Student: What surface does this antibody Fv cover on its target, the COX assembly mitochondrial protein from Blastocladiales?

Target: MKTLTRRDEEEVLKAVRKEALLKCDDLVKAYTECCAGRWVSVAWKCRTQLRAMNECLHPHTSEAVMDAKRQEILARKTATSASEPQSSQQ

Starting design: VH: QVQLVESGPALVKPTQTLTLTCSFSGFSVVALAYAISWIRQPPGKALEWLALIFLFGKKYYSSSLKTRLTISKDTSKSQVVLTMTNMDPVDTATYYCARIRLSEYDPGLGFDLWGRGTLVTVSS VL: QPVLTQPPSASGTPGQRVTISCSGSSSNVGFVFVSWYQQVPGTAPKLLIYGNNKRASGVPDRFSGSKSATSASLAISGLQSEDEADYYCAAFVSSPDDSAVFGGGTKLTVL

The two are predicted to dock like this:
């Protein structure tokens, strides 16, 4: 079986998002700190922080990164299925 | 494609608490720059802004309704939730969730994506 | 809280240019970014104009917006029958608290 379920796709998105946020943590914090005050002014006051954060996040959330994670999860499912005892099938 | 879908009860009795959910899909990780807002429209009347949450968590409320509103997010489910306490027949309206997109290149604001709305009737 | 005033109705014939005004009731608040929305009855609002004068994606160039210090205007040139809808202005306000305020709406009739 070479397809991902909807739950698998959700796991892919969560894992990719988590890793990207960790790699860009300082820039995410800079943006969220800029936004902590008033929300209307964020539109013009926080554009530099937004740009910096997005430039960091983009390469870690690309379709290539998503596809690599999809393959990682498929490989794990295949390895887990291969290692299960056959007598446990009920 | 990016979508917003409202869900919640169609009928609420006076004094009850309303809970509405906005489910969003097609958003990327960069959606942290977005905010989700709740806006309502009584039948035949104008739009009224209620509340807003940035997807990184900061929240804002209409000053006139602040004591009755709570907005929150559940990023694991891609959802934003609004609760409104002590419902009254005057709160009968279509409730929309809508997105504010913040652009690194364009400082203009607007609600650029809307859900289809959900009608909530408050009646005995 | 600031009030945005729109005429309750407007009308025109196909091919004409119509304008819809939006004005603030308080000079001390001032508009920060005006936006315009079209709402066909029974449907959700659709963004037409944001940032005072910028068209949203997919909006025909016959829709345009402008803003002065205390008022804003939506213009529709080459009026078409499908333009019959309700139109709302909105302003983002930074004082005393940040908020979004909608106008009362204008019902546009195409004759």
């Amino acid at each position: 079986m070479k397809t991902l379920t909807r739950r698998d796709e959700e796991e892919v998105l969560k894992a990719v998002r988590k890793e990207a946020l960790l790699k860009c943590d300082d820039l995410v914090k800079a943006y969220t700190e800029c936004c902590a005050g008033r929300w209307v002014s964020v539109a013009w006051k926080c554009r530099t922080q937004l740009r910096a954060m997005n430039e960091c996040l983009h390469p870690h959330t690309s379709e290539a990164v998503m596809d690599a994670k999809r393959q990682e999860i498929l490989a794990r499912k295949t390895a887990t299925s291969a290692s299960e005892p056959q007598s446990s099938q009920q | 494609q990016v979508q917003l879908v409202e869900s919640g009860p169609a009928l609420v009795k006076p004094t009850q608490t309303l809970t509405l959910t906005c489910s969003f899909s097609g958003f990327s990780v960069v959606a942290l720059a977005y905010a989700i807002s709740w806006i309502r429209q009584p039948p035949g009347k104008a739009l009224e802004w209620l509340a807003l949450i940035f997807l990184f968590g900061k929240k804002y409320y209409s000053s006139s309704l602040k004591t009755r509103l709570t907005i929150s997010k559940d990023t694991s489910k891609s959802q934003v939730v609004l609760t409104m306490t002590n419902m009254d027949p005057v709160d009968t309206a279509t409730y929309y969730c809508a997105r504010i997109r913040l652009s690194e290149y364009d400082p203009g604001l607007g609600f650029d994506l809307w859900g289809r709305g959900t009608l909530v009737t408050v009646s005995s | 809280q600031p009030v945005l005033t729109q005429p309750p109705s407007a009308s025109g014939t196909p091919g004409q240019r119509v304008t819809i005004s939006c004005s603030g009731s308080s000079s001390n608040v001032g508009f920060v970014f005006v936006s315009w929305y079209q709402q066909v009855p029974g449907t959700a609002p659709k963004l037409l104009i944001y940032g005072n004068n910028k068209r949203a994606s997919g909006v025909p160039d016959r829709f345009s917006g402008s803003k002065s210090a205390t008022s804003a205007s939506l213009a529709i040139s080459g009026l078409q029958s499908e333009d019959e809808a309700d139109y709302y202005c909105a302003a983002f306000v930074s004082s005393p608290d940040d908020s979004a305020v909608f106008g009362g709406g204008t019902k546009l009739t195409v004759l």

Tutor: It covers helical faces and a loop, target A36 to W39. Numbering runs sequentially along each chain, not by an antibody scheme. All structures and binding effects here are computed predictions, not experimental findings.

Student: Is heavy-chain V29->W/F56->T with light-chain A100->F an improvement over the start?

Tutor: No, it's a predicted step backward, so the start remains the incumbent, our best so far. Heavy-chain V29 originally rests against target R17 and T61, and heavy-chain F56 against target Y31, T32 and C35. The variant has no reliable pose, so crowding by tryptophan or lost aromatic packing is only a guess.

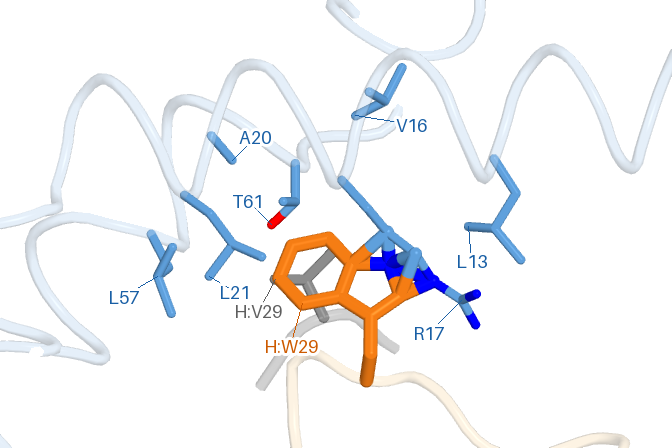
Heavy-chain V29->W near target R17 and T61, with the old side chain gray, the new one orange and target residues blue. In every panel, a dashed line is a polar contact in that particular model; some don't hold up in repeat predictions, and the text doesn't count them.

Student: Does heavy-chain A33->L/E104->L with light-chain V32->L/F92->L make a weaker binder?

Tutor: Yes, weaker in the prediction. In the incumbent, both heavy-chain positions touch target L50, while the light-chain pair covers target W39, V40 and W44. Leucine may fit these places poorly despite being hydrophobic, but its contacts are uncertain.

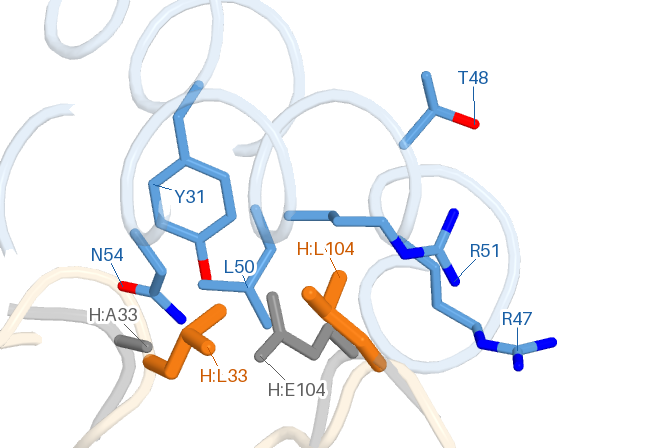
Heavy-chain A33->L/E104->L, laid onto the earlier pose, near target R47, L50 and R51.

Student: Suppose I introduce heavy-chain F56->S/Y60->F/Y105->N and light-chain F92->N. What happens?

Tutor: Predicted binding drops sharply, leaving no dependable pose. Three aromatic rings disappear, along with the heavy-chain Y60 hydroxyl that presumably makes its hydrogen bonds to the backbone of target C35 and G37. Any of these losses could contribute.

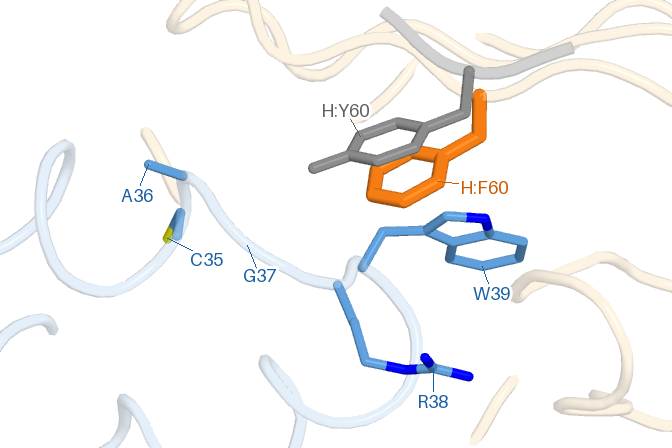
Heavy-chain Y60->F, laid onto the earlier pose, beside target C35 through W39.

Student: Does heavy-chain L32->S/L52->A/L102->F tighten or loosen the complex?

Tutor: Neither; modelled binding is about the same, and the incumbent stays. Heavy-chain S32 and A52 give up the leucines' contacts with target M53 and W39, respectively, while heavy-chain F102 still meets target A43. New hydrogen bonds to target R38 and W39 may offset the losses.

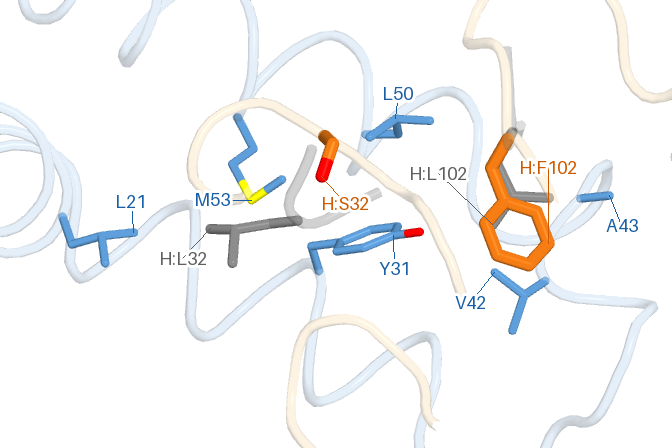
Heavy-chain L32->S/L102->F with target A43, L50 and M53.

Student: Heavy-chain V30->S/F54->E with light-chain D98->L would impair recognition. True?

Tutor: True, predicted recognition suffers badly. Heavy-chain F54 lies against target W39, and light-chain D98 hydrogen-bonds to the target backbone there and pairs with target R38. The variant cannot be placed reliably, but putting a charge beside the indole and removing a hydrogen-bonding carboxylate could both be costly.

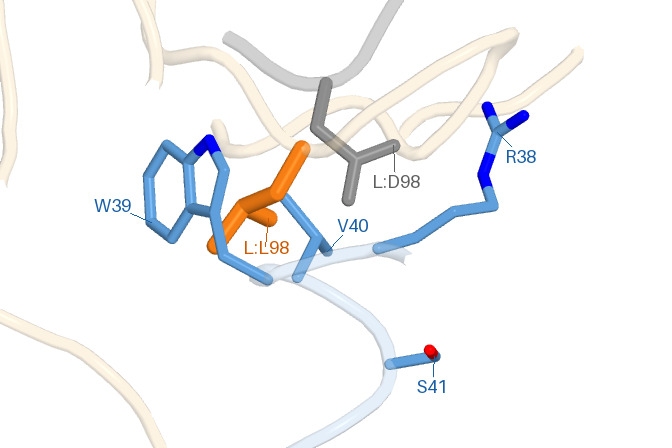
Light-chain D98->L, laid onto the earlier pose, beside target R38 through S41.

Student: Is binding preserved with heavy-chain A33->G?

Tutor: Yes, essentially preserved in the model, though the substitution isn't kept. Alanine sits against target L50, whereas glycine only grazes it, suggesting that this methyl group contributes little.

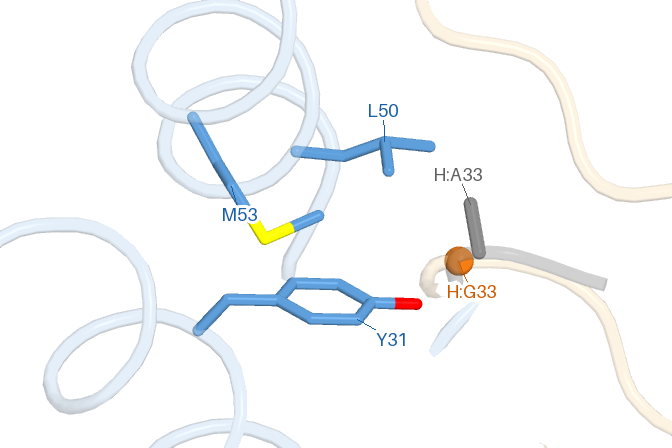
Heavy-chain A33->G near target Y31, L50 and M53.

Student: Does heavy-chain F56->H/Y60->H with light-chain S94->A improve on the incumbent?

Tutor: Yes, it's a predicted improvement and becomes the incumbent. Heavy-chain H56 retains phenylalanine's contacts. Heavy-chain H60 lies along target G37 to W39, hydrogen-bonding to the backbone of target R38 instead of C35 and G37. Light-chain A94 loses serine's backbone hydrogen bond to target R38. Compact polar rings may suit this loop's exposed backbone, but no substitution earns the credit alone.

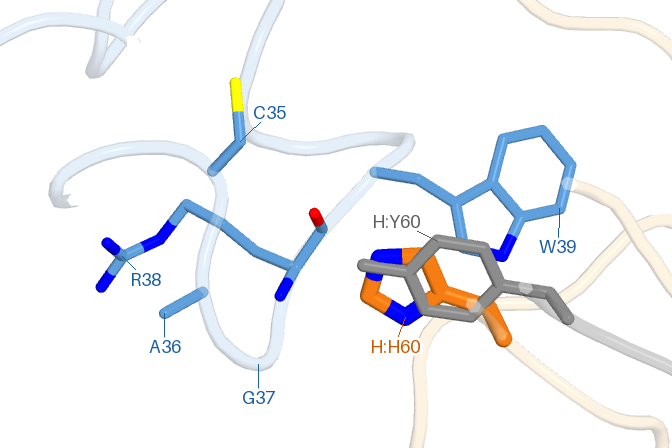
Heavy-chain Y60->H beside target G37, R38 and W39.

Student: Does heavy-chain L52->S/S103->Q/Y105->F weaken that binder?

Tutor: Yes, it's predicted to be weaker, with no trustworthy pose. Heavy-chain L52 contacts target W39, while the other two merely brush target L50 and R47. Serine may be too polar beside the indole, since alanine is tolerated in an earlier combination, but the cause is unresolved.

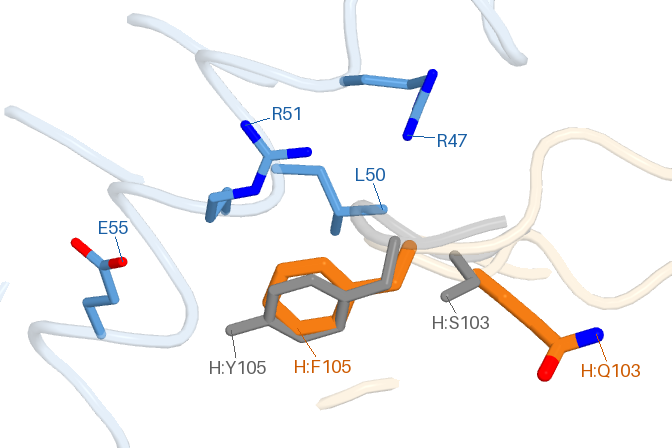
Heavy-chain S103->Q/Y105->F near target R47, L50 and R51.

Student: What happens if I introduce heavy-chain D106->E?

Tutor: Predicted binding stays put, as does the incumbent. Aspartate has no stable target contact, and the longer glutamate only just reaches target R47, without a salt bridge.

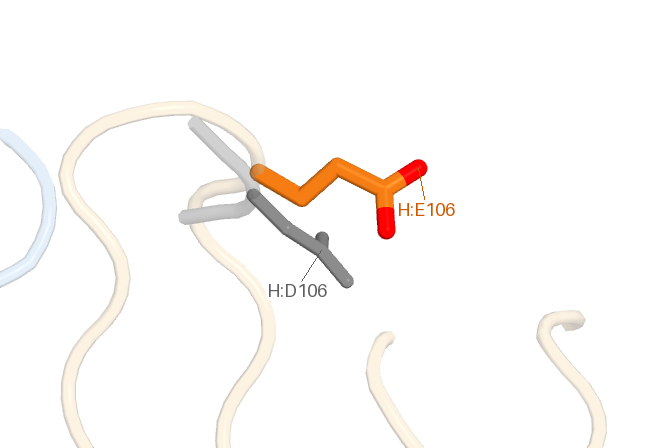
Heavy-chain D106->E, with no target residue close enough to draw.

Student: In the model, does heavy-chain A35->M tighten or loosen the complex?

Tutor: It tightens the modelled complex and is carried forward. Alanine makes no lasting contact, whereas methionine reaches target W39. Its flexible, nonpolar side chain probably fills space beside the indole. Neighbouring contacts also shift, but this substitution stands alone, so the gain belongs to it.

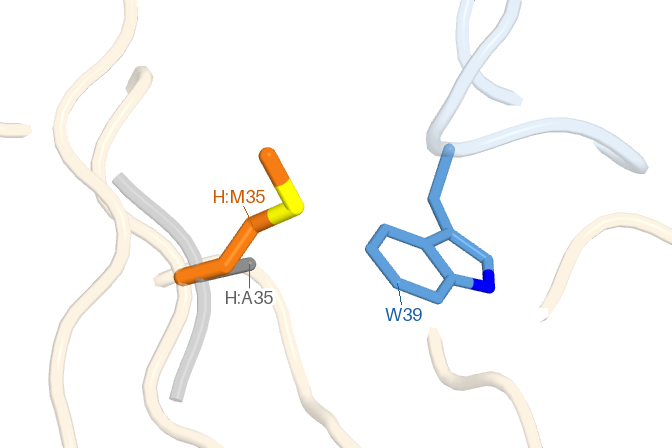
Heavy-chain A35->M beside target W39.

Student: Heavy-chain L52->P/D106->H/L109->Q with light-chain F92->L would impair recognition. True?

Tutor: True, and severely, according to the prediction. Heavy-chain L52 and L109 and light-chain F92 help enclose target W39 and V40. Proline might distort the binder's strand, and glutamine and leucine might thin that hydrophobic cover, though there is no credible pose to check.

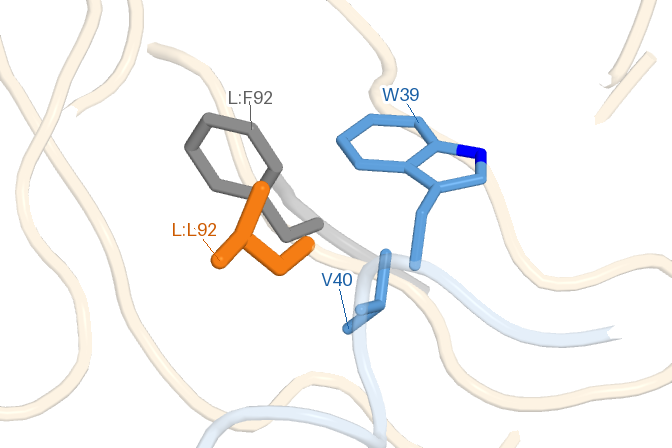
Light-chain F92->L, laid onto the earlier pose, beside target W39 and V40.

Student: Is binding preserved with heavy-chain L32->V/I100->F/S103->T/L109->M?

Tutor: No, computed binding is reduced. Heavy-chain V32 keeps target L21 and M53 but loses V28. Heavy-chain F100 still meets target W39, heavy-chain T103 stays peripheral, and heavy-chain M109 adds target A43. A few contacts vanish elsewhere, suggesting a poorer overall fit without a clear culprit.

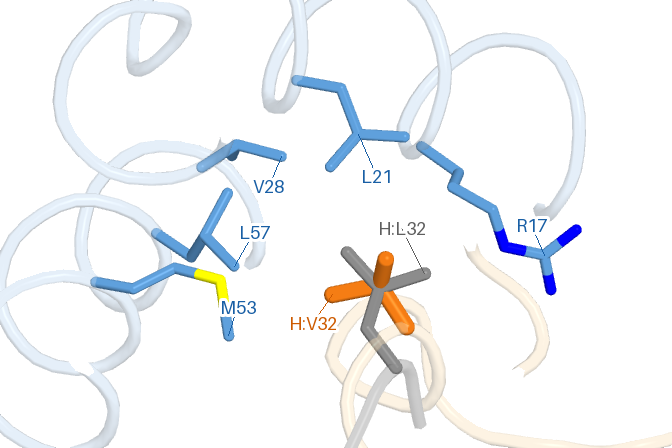
Heavy-chain L32->V near target L21, V28 and M53.

Student: Is heavy-chain D106->E an improvement now that the methionine is present?

Tutor: No, it's predicted to be on par and isn't adopted. Either acid only skims target R47, so the extra length seems to offer little.

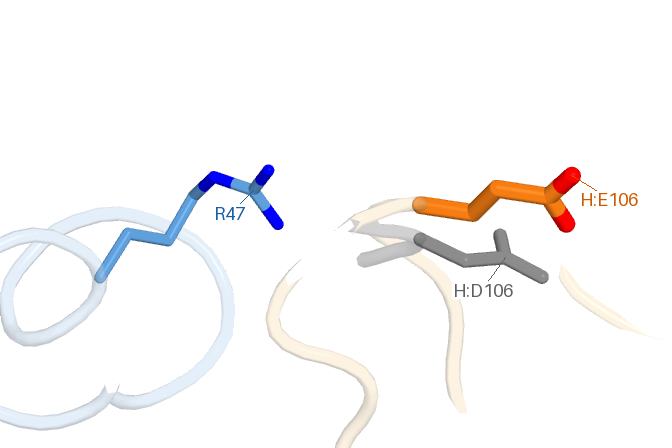
Heavy-chain D106->E near target R47.

Student: Does heavy-chain Y34->E make the binder weaker?

Tutor: No, expected binding is essentially unchanged, and the incumbent stands. Neither tyrosine nor glutamate holds a steady target contact, which may explain why such different chemistry is tolerated.

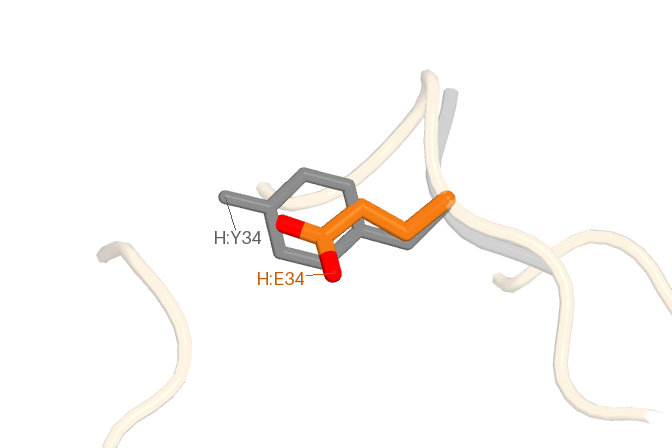
Heavy-chain Y34->E, with no target residue near enough to show.

Student: What happens with heavy-chain Y34->E/K58->Q/R101->E/D106->E?

Tutor: Predicted binding increases, and all four enter the incumbent. Where heavy-chain K58 hardly touches the target, glutamine hydrogen-bonds to the backbone of target C35, A36 and R38. Its amide can both donate and accept, which plausibly suits this loop. The glutamates make little or no contact, but a more negative binder may complement the target's arginines. Heavy-chain Y34->E and D106->E are each neutral alone, pointing toward the other two substitutions or a combined effect.

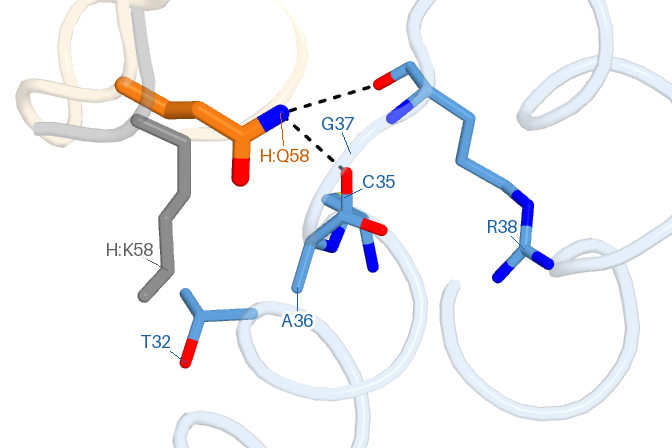
Heavy-chain K58->Q beside target C35, A36 and R38.

Student: Does heavy-chain V29->P/Y105->S with light-chain S99->D/A100->P tighten or loosen the complex?

Tutor: Neither; modelled binding is about level, so the incumbent remains. Heavy-chain P29 keeps target R17 and adds L13, V16, T61 and M66. Heavy-chain S105 retains a backbone hydrogen bond to target R47, and light-chain P100 still touches target W39. Losses elsewhere, including heavy-chain W49 against target W39, may cancel the added packing.

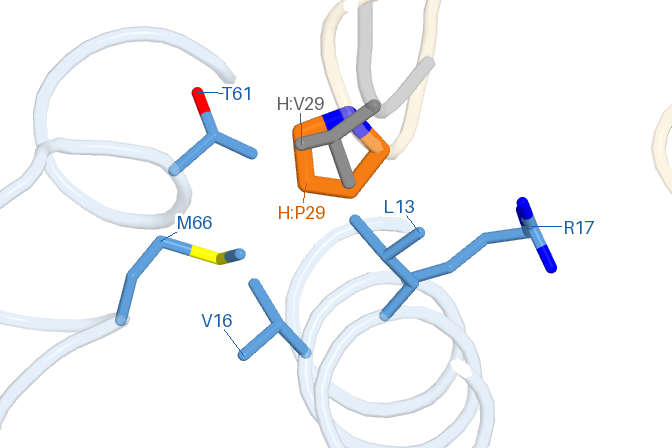
Heavy-chain V29->P among target L13, V16, R17, T61 and M66.

Student: Heavy-chain V30->T/L52->R/S103->A/Y105->G would impair recognition. True?

Tutor: True, predicted recognition is greatly impaired. Heavy-chain position 30 shifts from target R17 to L21 and L57. Heavy-chain A103 loses a backbone hydrogen bond to target R47, though heavy-chain G105 keeps its own. Heavy-chain R52 still meets target W39, but heavy-chain H60 loses its bond to target R38. A bulky charge in that pocket may disturb the hold on the loop, although this design doesn't isolate it.

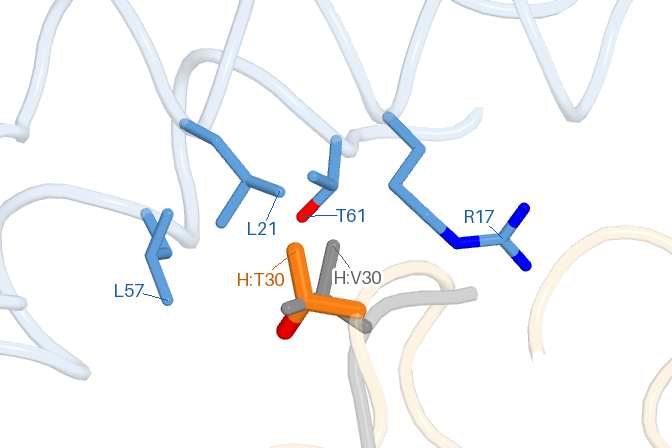
Heavy-chain V30->T near target R17, L21 and L57.

Student: Which design is best overall?

Tutor: The one carrying heavy-chain Y34->E/A35->M/F56->H/K58->Q/Y60->H/R101->E/D106->E and light-chain S94->A. It is predicted to bind far better than the start, with moderate confidence in its interface.

Final design: VH: QVQLVESGPALVKPTQTLTLTCSFSGFSVVALAEMISWIRQPPGKALEWLALIFLHGQKHYSSSLKTRLTISKDTSKSQVVLTMTNMDPVDTATYYCARIELSEYEPGLGFDLWGRGTLVTVSS VL: QPVLTQPPSASGTPGQRVTISCSGSSSNVGFVFVSWYQQVPGTAPKLLIYGNNKRASGVPDRFSGSKSATSASLAISGLQSEDEADYYCAAFVASPDDSAVFGGGTKLTVL

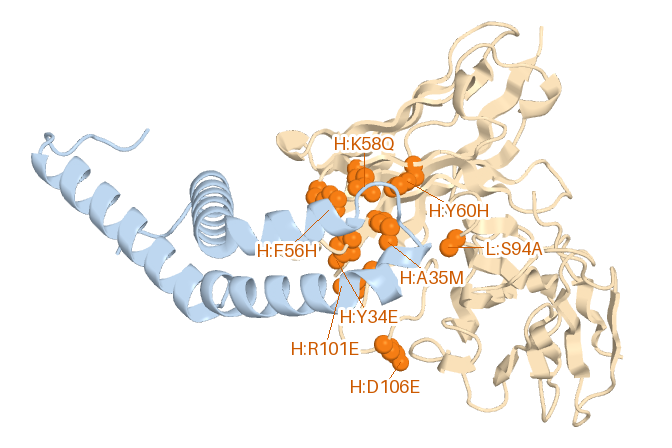
The whole final complex, with the target pale blue, the binder pale orange and side chains that differ from the start as orange spheres.

Student: So what does this target want from a binder?

Tutor: The predictions favor a hydrophobic pocket around target W39, built from heavy-chain M35, W49, L52, F54 and I100 and light-chain F92 and A100. The methionine has the cleanest evidence. Around the rim, they favor a ring at heavy-chain position 56 and polar groups that hydrogen-bond to target backbone, namely heavy-chain Q58 and H60 and light-chain D98. Farther out, heavy-chain L32 and light-chain V32 and F33 cover nonpolar patches on the helices, while the backbone of heavy-chain residues 103 to 105 holds target R47.

They disfavor designs that put charge or polarity into the pocket, or that remove the ring at heavy-chain position 56 or light-chain position 92. Those warnings come from combined substitutions, so each remains an inference.